The binder covered a short helix near the N-terminus of a bacterial type II toxin of the RelE/ParE family, along with the flanking loops and a charged loop near the C-terminus.

Target sequence: MHFKDSKAQLFWLSLGSKQGLYPGIARILMRKLRMLDAARQLYDLREPPGNKFKALHGDRRGQFSIRVNAQYRICFNWSEEGARNIEVLDYHH

Starting minibinder: SYKKPLKKLRRLAKKSQDPEYRKQVKDFIKLLFKVKDLSPELRKGIINRKIGQVEKQLRREKKEEKAKKKNQ

Folding the sequences together gives this model.
Amino acid sequence: MHFKDSKAQLFWLSLGSKQGLYPGIARILMRKLRMLDAARQLYDLREPPGNKFKALHGDRRGQFSIRVNAQYRICFNWSEEGARNIEVLDYHH
Amino acid sequence: SYKKPLKKLRRLAKKSQDPEYRKQVKDFIKLLFKVKDLSPELRKGIINRKIGQVEKQLRREKKEEKAKKKNQ
């Protein structure tokens, strides 16, 4: 997996062990990142429905996201090699 | 020790033709040494896994360069 977000990259490469990087959401974040790594095709990420998989618009047109919780989403591009430019973003609301 | 893998990581990152990717690796190394309570063994493991990702990126860049030359 290819990351744009260095903090997310560090968390992933620690195998999720640096939980202080994402207080309160480390376990669910690692679970969602593992789903992203395991997906064979983009639309595998529609399941489970709690991912709230969606295509992004405007400045992020061509990107996709999945939900971590009510505040956080993972945003990424999709390529023949899987997810690229991965970011963990704070989506208040 | 993580010193040898760290030298390798820096060397490989400099081979990237993508300035944004070189910056991303530089920022990653900076963060790696800013984070507290990271054991030497865990730090080495993180560096080795990052080397694998950089090597994958370099192979991707080489493949794209070959495709570009073939279309000229």
């Amino acid at each position: 997996m290819h990351f744009k977000d260095s903090k997310a990259q560090l968390f992933w490469l620690s195998l999720g062990s640096k939980q202080g990087l994402y207080p309160g959401i480390a376990r669910i974040l690692m679970r969602k990142l593992r789903m992203l790594d395991a997906a064979r095709q983009l639309y595998d990420l529609r399941e489970p429905p709690g991912n709230k998989f969606k295509a992004l618009h405007g400045d992020r047109r061509g990107q996709f996201s999945i939900r971590v919780n009510a505040q956080y989403r993972i945003c990424f591009n999709w390529s023949e090699e899987g997810a690229r430019n991965i970011e963990v973003l704070d989506y208040h609301h | 020790s993580y010193k040898k893998p760290l030298k390798k990581l820096r060397r490989l990152a400099k081979k990237s033709q993508d300035p944004e990717y070189r910056k991303q690796v530089k920022d990653f190394i900076k963060l790696l040494f800013k984070v507290k309570d990271l054991s030497p063994e865990l730090r080495k493991g993180i560096i080795n896994r990052k080397i694998g990702q950089v090597e994958k990126q370099l192979r991707r860049e080489k493949k794209e360069e070959k495709a570009k030359k073939k279309n000229q």

All structures and binding effects described here were computed, not measured in a laboratory. Every mutation was in the binder, and each variant was built from and compared with the best design so far, called the reference.

## Variant 1

L31M changed a helix 2 leucine resting against target S6, K7 and L10, and K36R a loop residue whose backbone hydrogen-bonded to target K18. Predicted binding was much weaker. R36 kept its bond, but M31 lost target L10, and binder Q24 lost its hydrogen bond to the target F3 backbone. Either mutation could have been responsible.

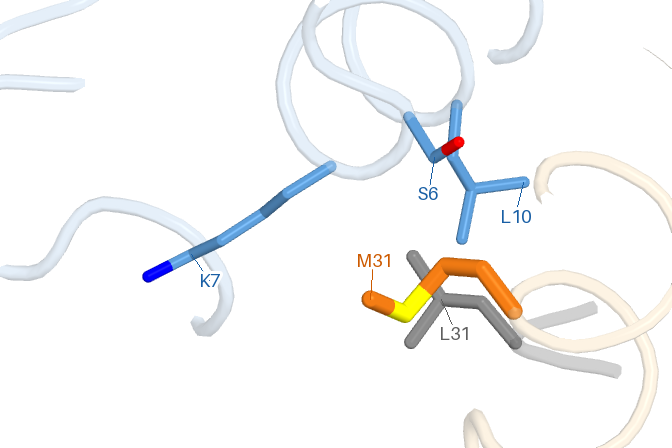
L31M beside target S6, K7 and L10, with the old side chain gray, the new one orange and target residues blue. Each close-up shows one of several predicted models, with close polar atoms joined by dashes; some don't hold up in repeat predictions, and the text doesn't count them.

## Variant 2

Y21L, Q24W, V35W and L38Q replaced residues that contacted target H2, F3, L10 and K18, respectively. The variant underperformed severely in silico and could not be placed reliably. The bulky tryptophans may have crowded the interface.

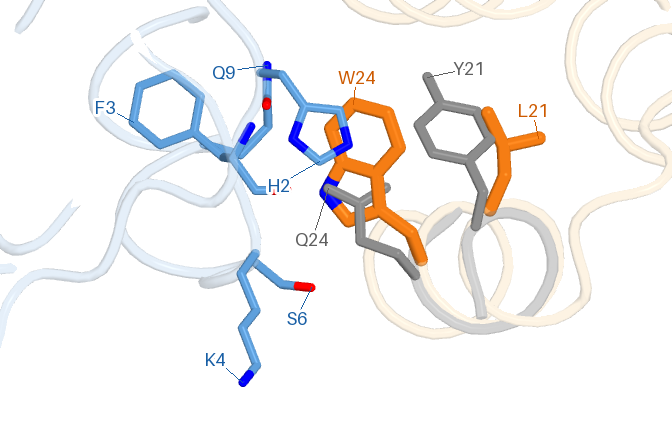
Q24W and Y21L overlaid on the reference pose near target H2, F3 and K4.

## Variant 3

L38I altered the leucine against target K18, and K63R a helix 3 lysine salt-bridged to target E80. The pair was predicted to be advantageous and became the reference. I38 still met target K18, while R63 paired with target E81 instead. Arginine's broad charged group may suit this acidic loop, although neither mutation was tested alone.

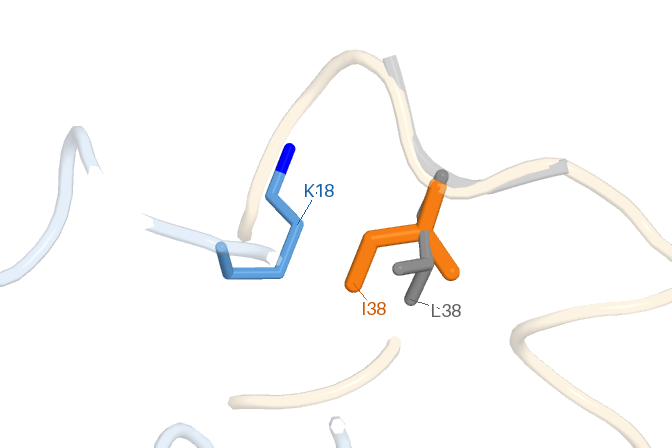
L38I beside target K18.

## Variant 4

V35L enlarged a valine touching target L10 and L21, while I46L reshaped an isoleucine against target L10, L13 and S14. Predicted binding was essentially unchanged, so the reference stayed. L35 reached target K18, but binder L46 and L31 no longer met target L10. Gains and losses may have balanced.

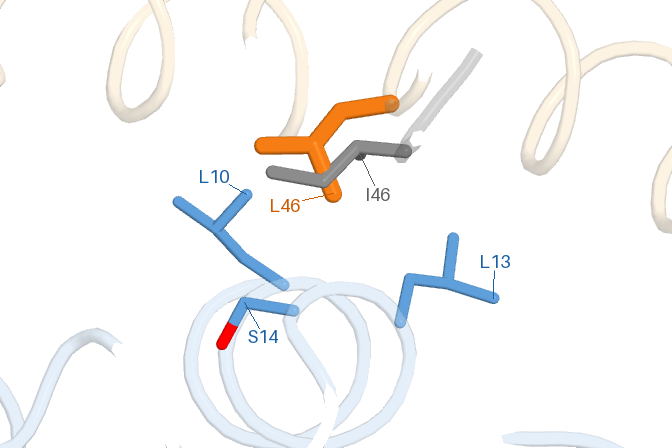
I46L with target L10, L13 and S14.

## Variant 5

I38L restored leucine beside target K18, and Q53M replaced a glutamine that grazed target M1 and Q9. The mutations were predicted to be harmless but brought no gain and were not kept. L38 held its contact, and M53 lay against target F3, Q9 and L13, so added nonpolar contact did not guarantee improvement.

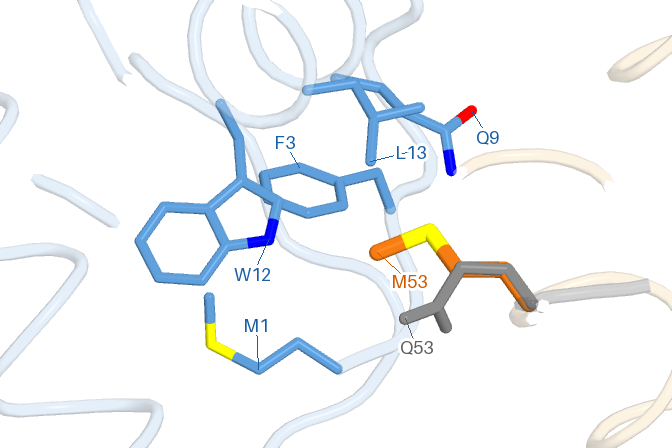
Q53M among target M1, F3, Q9, W12 and L13.

## Variant 6

D27Q changed an aspartate just reaching target S6, and I38Y the isoleucine against target K18. A large predicted loss followed, with no dependable binding pose. The tyrosine ring may have been too large for a site that accommodated leucine and isoleucine.

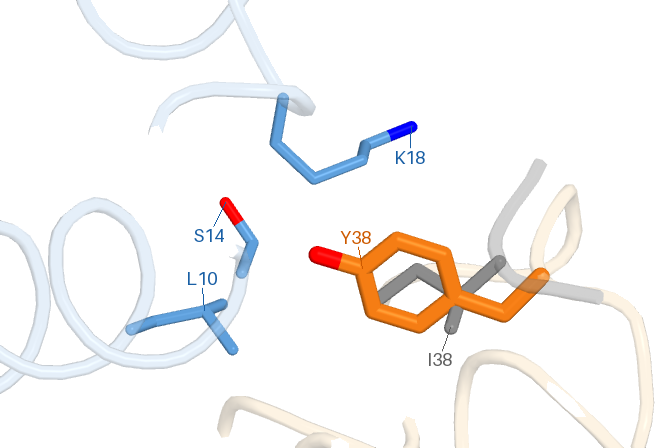
I38Y overlaid on the reference pose near target L10, S14 and K18.

## Variant 7

K50L replaced a lysine lying against target Q9 and L13, while E64K reversed a charge with no persistent target contact. This variant outperformed the reference in silico and replaced it. L50 touched only target L13, and new hydrogen bonds joined binder Q53 to target Q9 and binder Q24 to target H2. Removing lysine may have freed Q9, or K64 may have complemented the acidic loop from a distance.

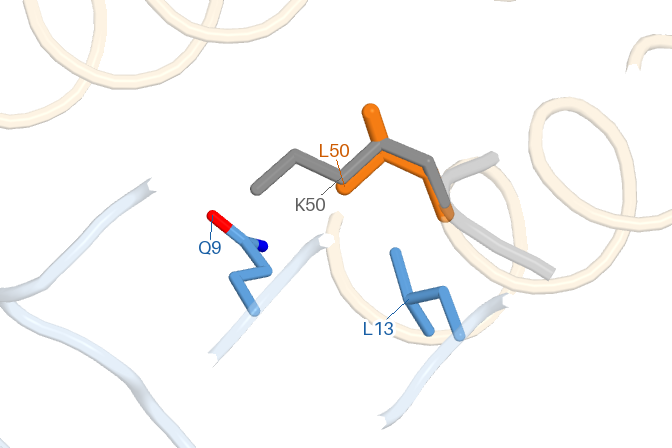
K50L beside target Q9 and L13.

## Variant 8

L50A shortened the leucine on target L13, while D27N, K44A and K69A changed residues without lasting target contacts. The result was a predicted gain, and all four were carried forward. A50 only brushed target L13, and N27 target S6. Binder Q24 traded its bond to target H2 for bonds to S6 and Q9, and also met target K4. The helices may have settled more favorably, but no single mutation could be credited.

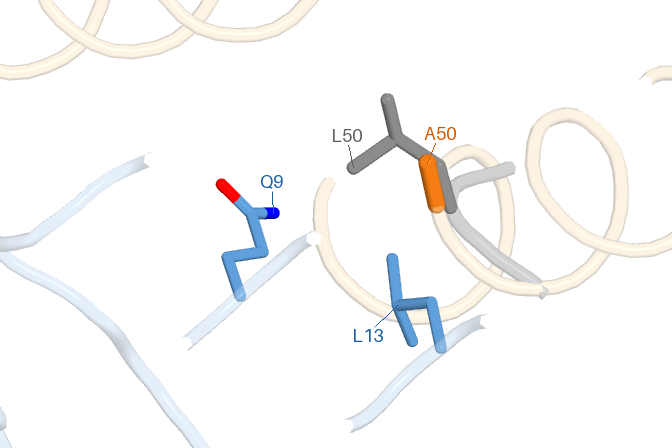
L50A beside target Q9 and L13.

## Variant 9

Q24N shortened that hydrogen-bonding glutamine, and F28K replaced the ring against target Q9, L10 and L13. D37E and K56Y changed residues contacting target K18 and E81, respectively. The set was predicted to be very damaging, leaving the binder's position uncertain. Burying lysine against the target's leucines was a plausible cause.

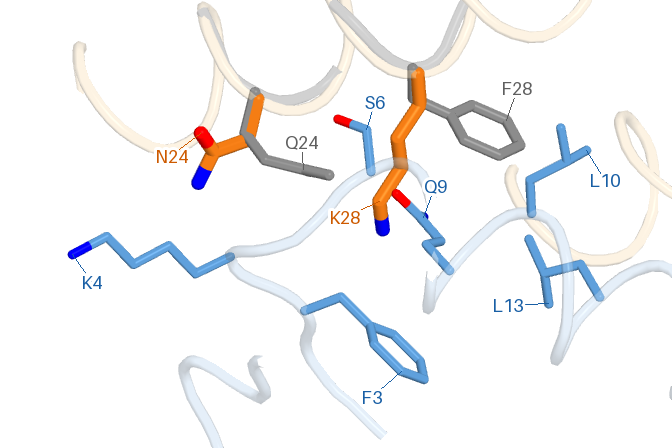
F28K and Q24N overlaid on the reference pose near target F3, S6, Q9, L10 and L13.

## Variant 10

Y21Q and I38Q replaced residues against target H2 and K18. R49E changed an arginine that bonded to the target L13 backbone and touched target L15, and Q57A a glutamine bonded to target R84. Predicted binding was far weaker, and no convincing complex emerged. Glutamate and alanine side chains cannot donate hydrogen bonds, which may have compounded any lost packing.

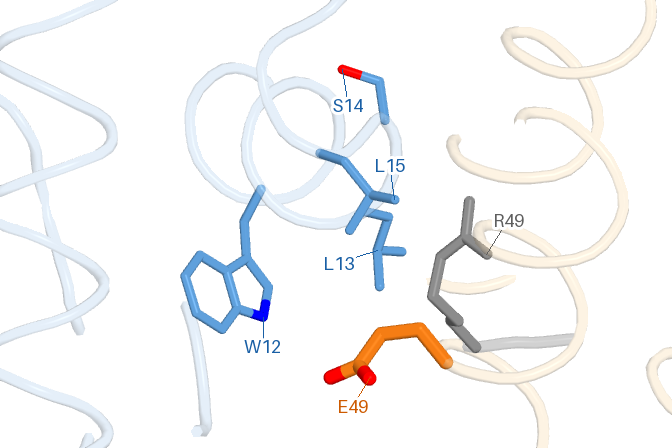
R49E near target W12, L13, S14 and L15.

## Variant 11

I38N changed the isoleucine beside target K18, and I46K the one against target L10, L13 and S14. The pair was predicted to be very harmful and gave no reliable pose. Polar groups probably could not replace the hydrophobic packing.

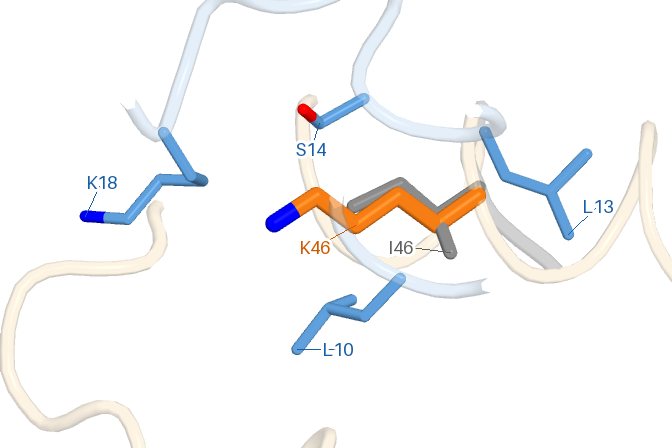
I46K overlaid on the reference pose near target L10, L13, S14 and K18.

## Variant 12

L32M and L42M replaced leucines that lightly touched target L10 and target S14, S17 and K18, respectively. Both together were predicted to be tolerated, without displacing the reference. M32 sat more closely against target L10, while M42 remained peripheral. Flexible methionine apparently fitted these margins.

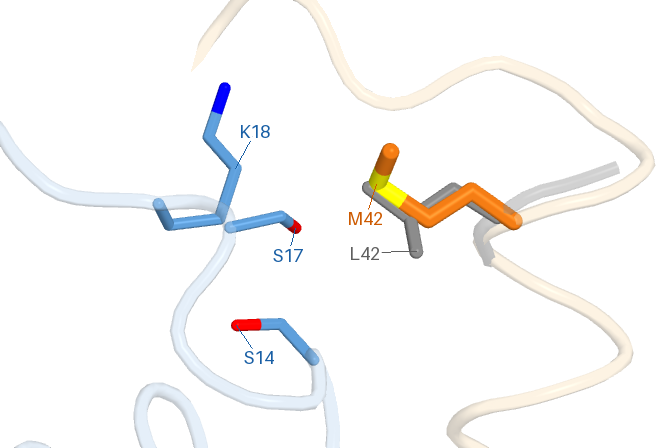
L42M near target S14, S17 and K18.

## Variant 13

F28Y added a hydroxyl to the ring against target Q9, L10 and L13, and D37E lengthened a residue whose backbone bonded to target K18. L42H and A50E changed residues grazing target S14, S17 and K18, and target L13, respectively. The variant underperformed badly in silico, with no trustworthy placement. A hydroxyl or carboxylate may have been costly beside the target's leucines, although D37E also appeared in variant 9.

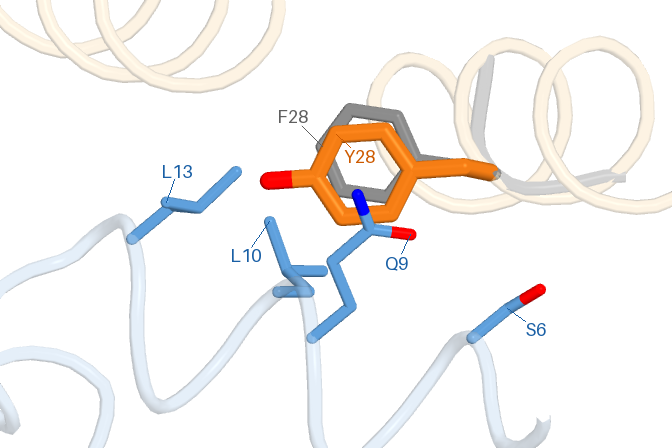
F28Y overlaid on the reference pose near target S6, Q9, L10 and L13.

## Variant 14

Q24N shortened the glutamine bonded to target S6 and Q9, and N27D restored aspartate near target S6. The predicted effect was neutral, and the reference stood. N24 made only glancing contacts with target F3, K4 and S6, while D27 still skimmed S6. The glutamine's bonds thus seemed dispensable, pointing to the other mutations in variant 9.

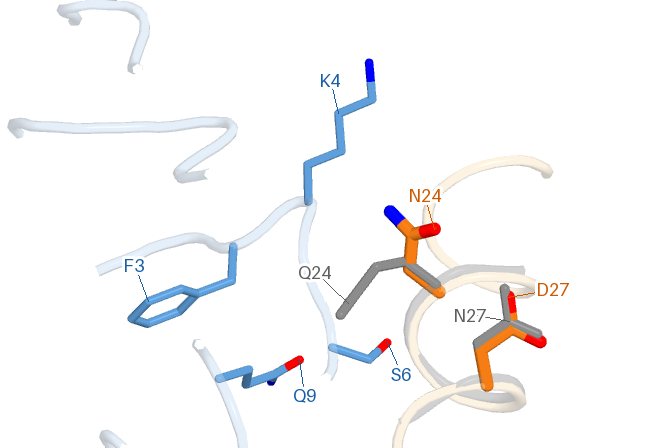
Q24N and N27D near target F3, K4, S6 and Q9.

## Variant 15

K36E reversed the charge of a residue whose backbone bonded to target K18, and I46N replaced the isoleucine against target L10, L13 and S14. The predicted loss was large, and the pose was unresolved. As in variant 11, a polar residue at position 46 probably suited the leucines poorly, though K36E may have contributed.

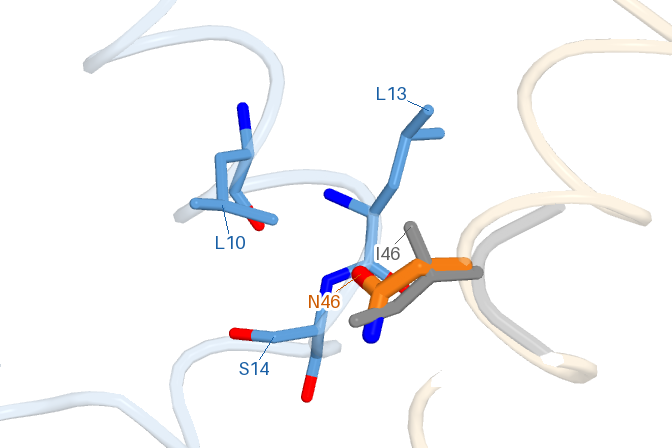
I46N overlaid on the reference pose near target L10, L13 and S14.

## Variant 16

Y21F removed the hydroxyl from the ring against target H2, and L31M again changed the leucine on target S6, K7 and L10. Predicted binding was about the same, so neither was retained. F21 and M31 preserved all those contacts. The loss in variant 1 therefore probably reflected K36R or the different surrounding sequence.

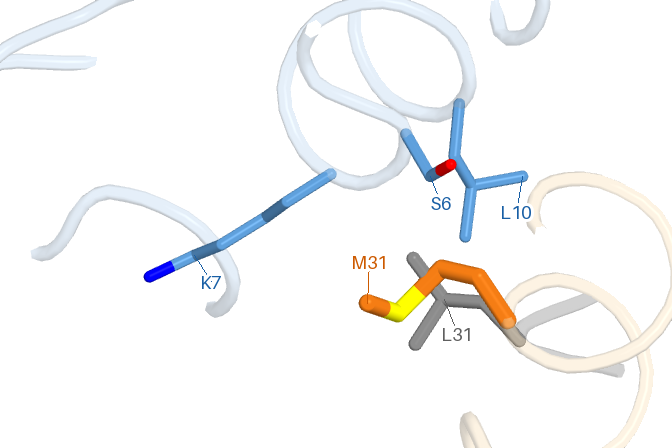
L31M beside target S6, K7 and L10.

## What the target wants from a binder

Variant 8 was the best design, far outperforming the start in silico with a confidently modelled interface. It carried D27N, L38I, K44A, K50A, K63R, E64K and K69A.

Final sequence: SYKKPLKKLRRLAKKSQDPEYRKQVKNFIKLLFKVKDISPELRAGIINRAIGQVEKQLRREKRKEKAKAKNQ

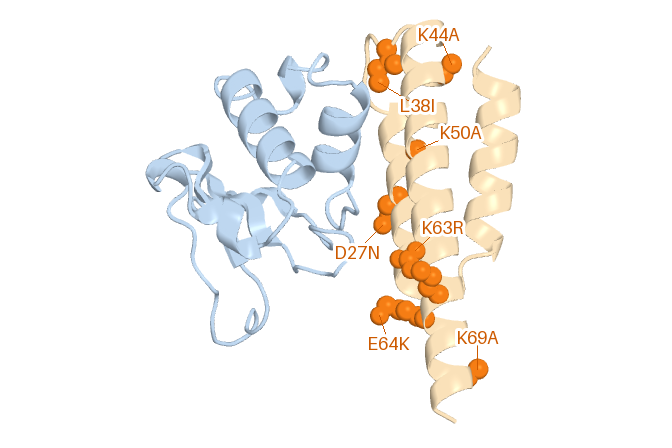
The final complex, with the target pale blue, the binder pale orange and side chains differing from the start as orange spheres.

The predictions favored hydrophobic cover for target L10 and L13, supplied by binder F28, L31, V35 and I46. Beside target K18, they favored isoleucine or leucine at position 38, with backbone hydrogen bonds from positions 36 and 37. Position 21 accepted either aromatic ring tested against target H2, and alanine sufficed at position 50.

Polar contacts surrounded this core. Binder R49 bonded to the target L13 backbone, Q53 to target M1 and Q9, and Q57 to target R84, while R60 and R63 paired with target E81. Positions 24 and 53 appeared adaptable.

The predictions disfavored variants with polar or charged replacements at 28, 38 or 46, bulky rings at 24, 35 or 38, glutamate at 49, or changes at 36 or 37. These mutations always came with others, so their individual costs remained inferences.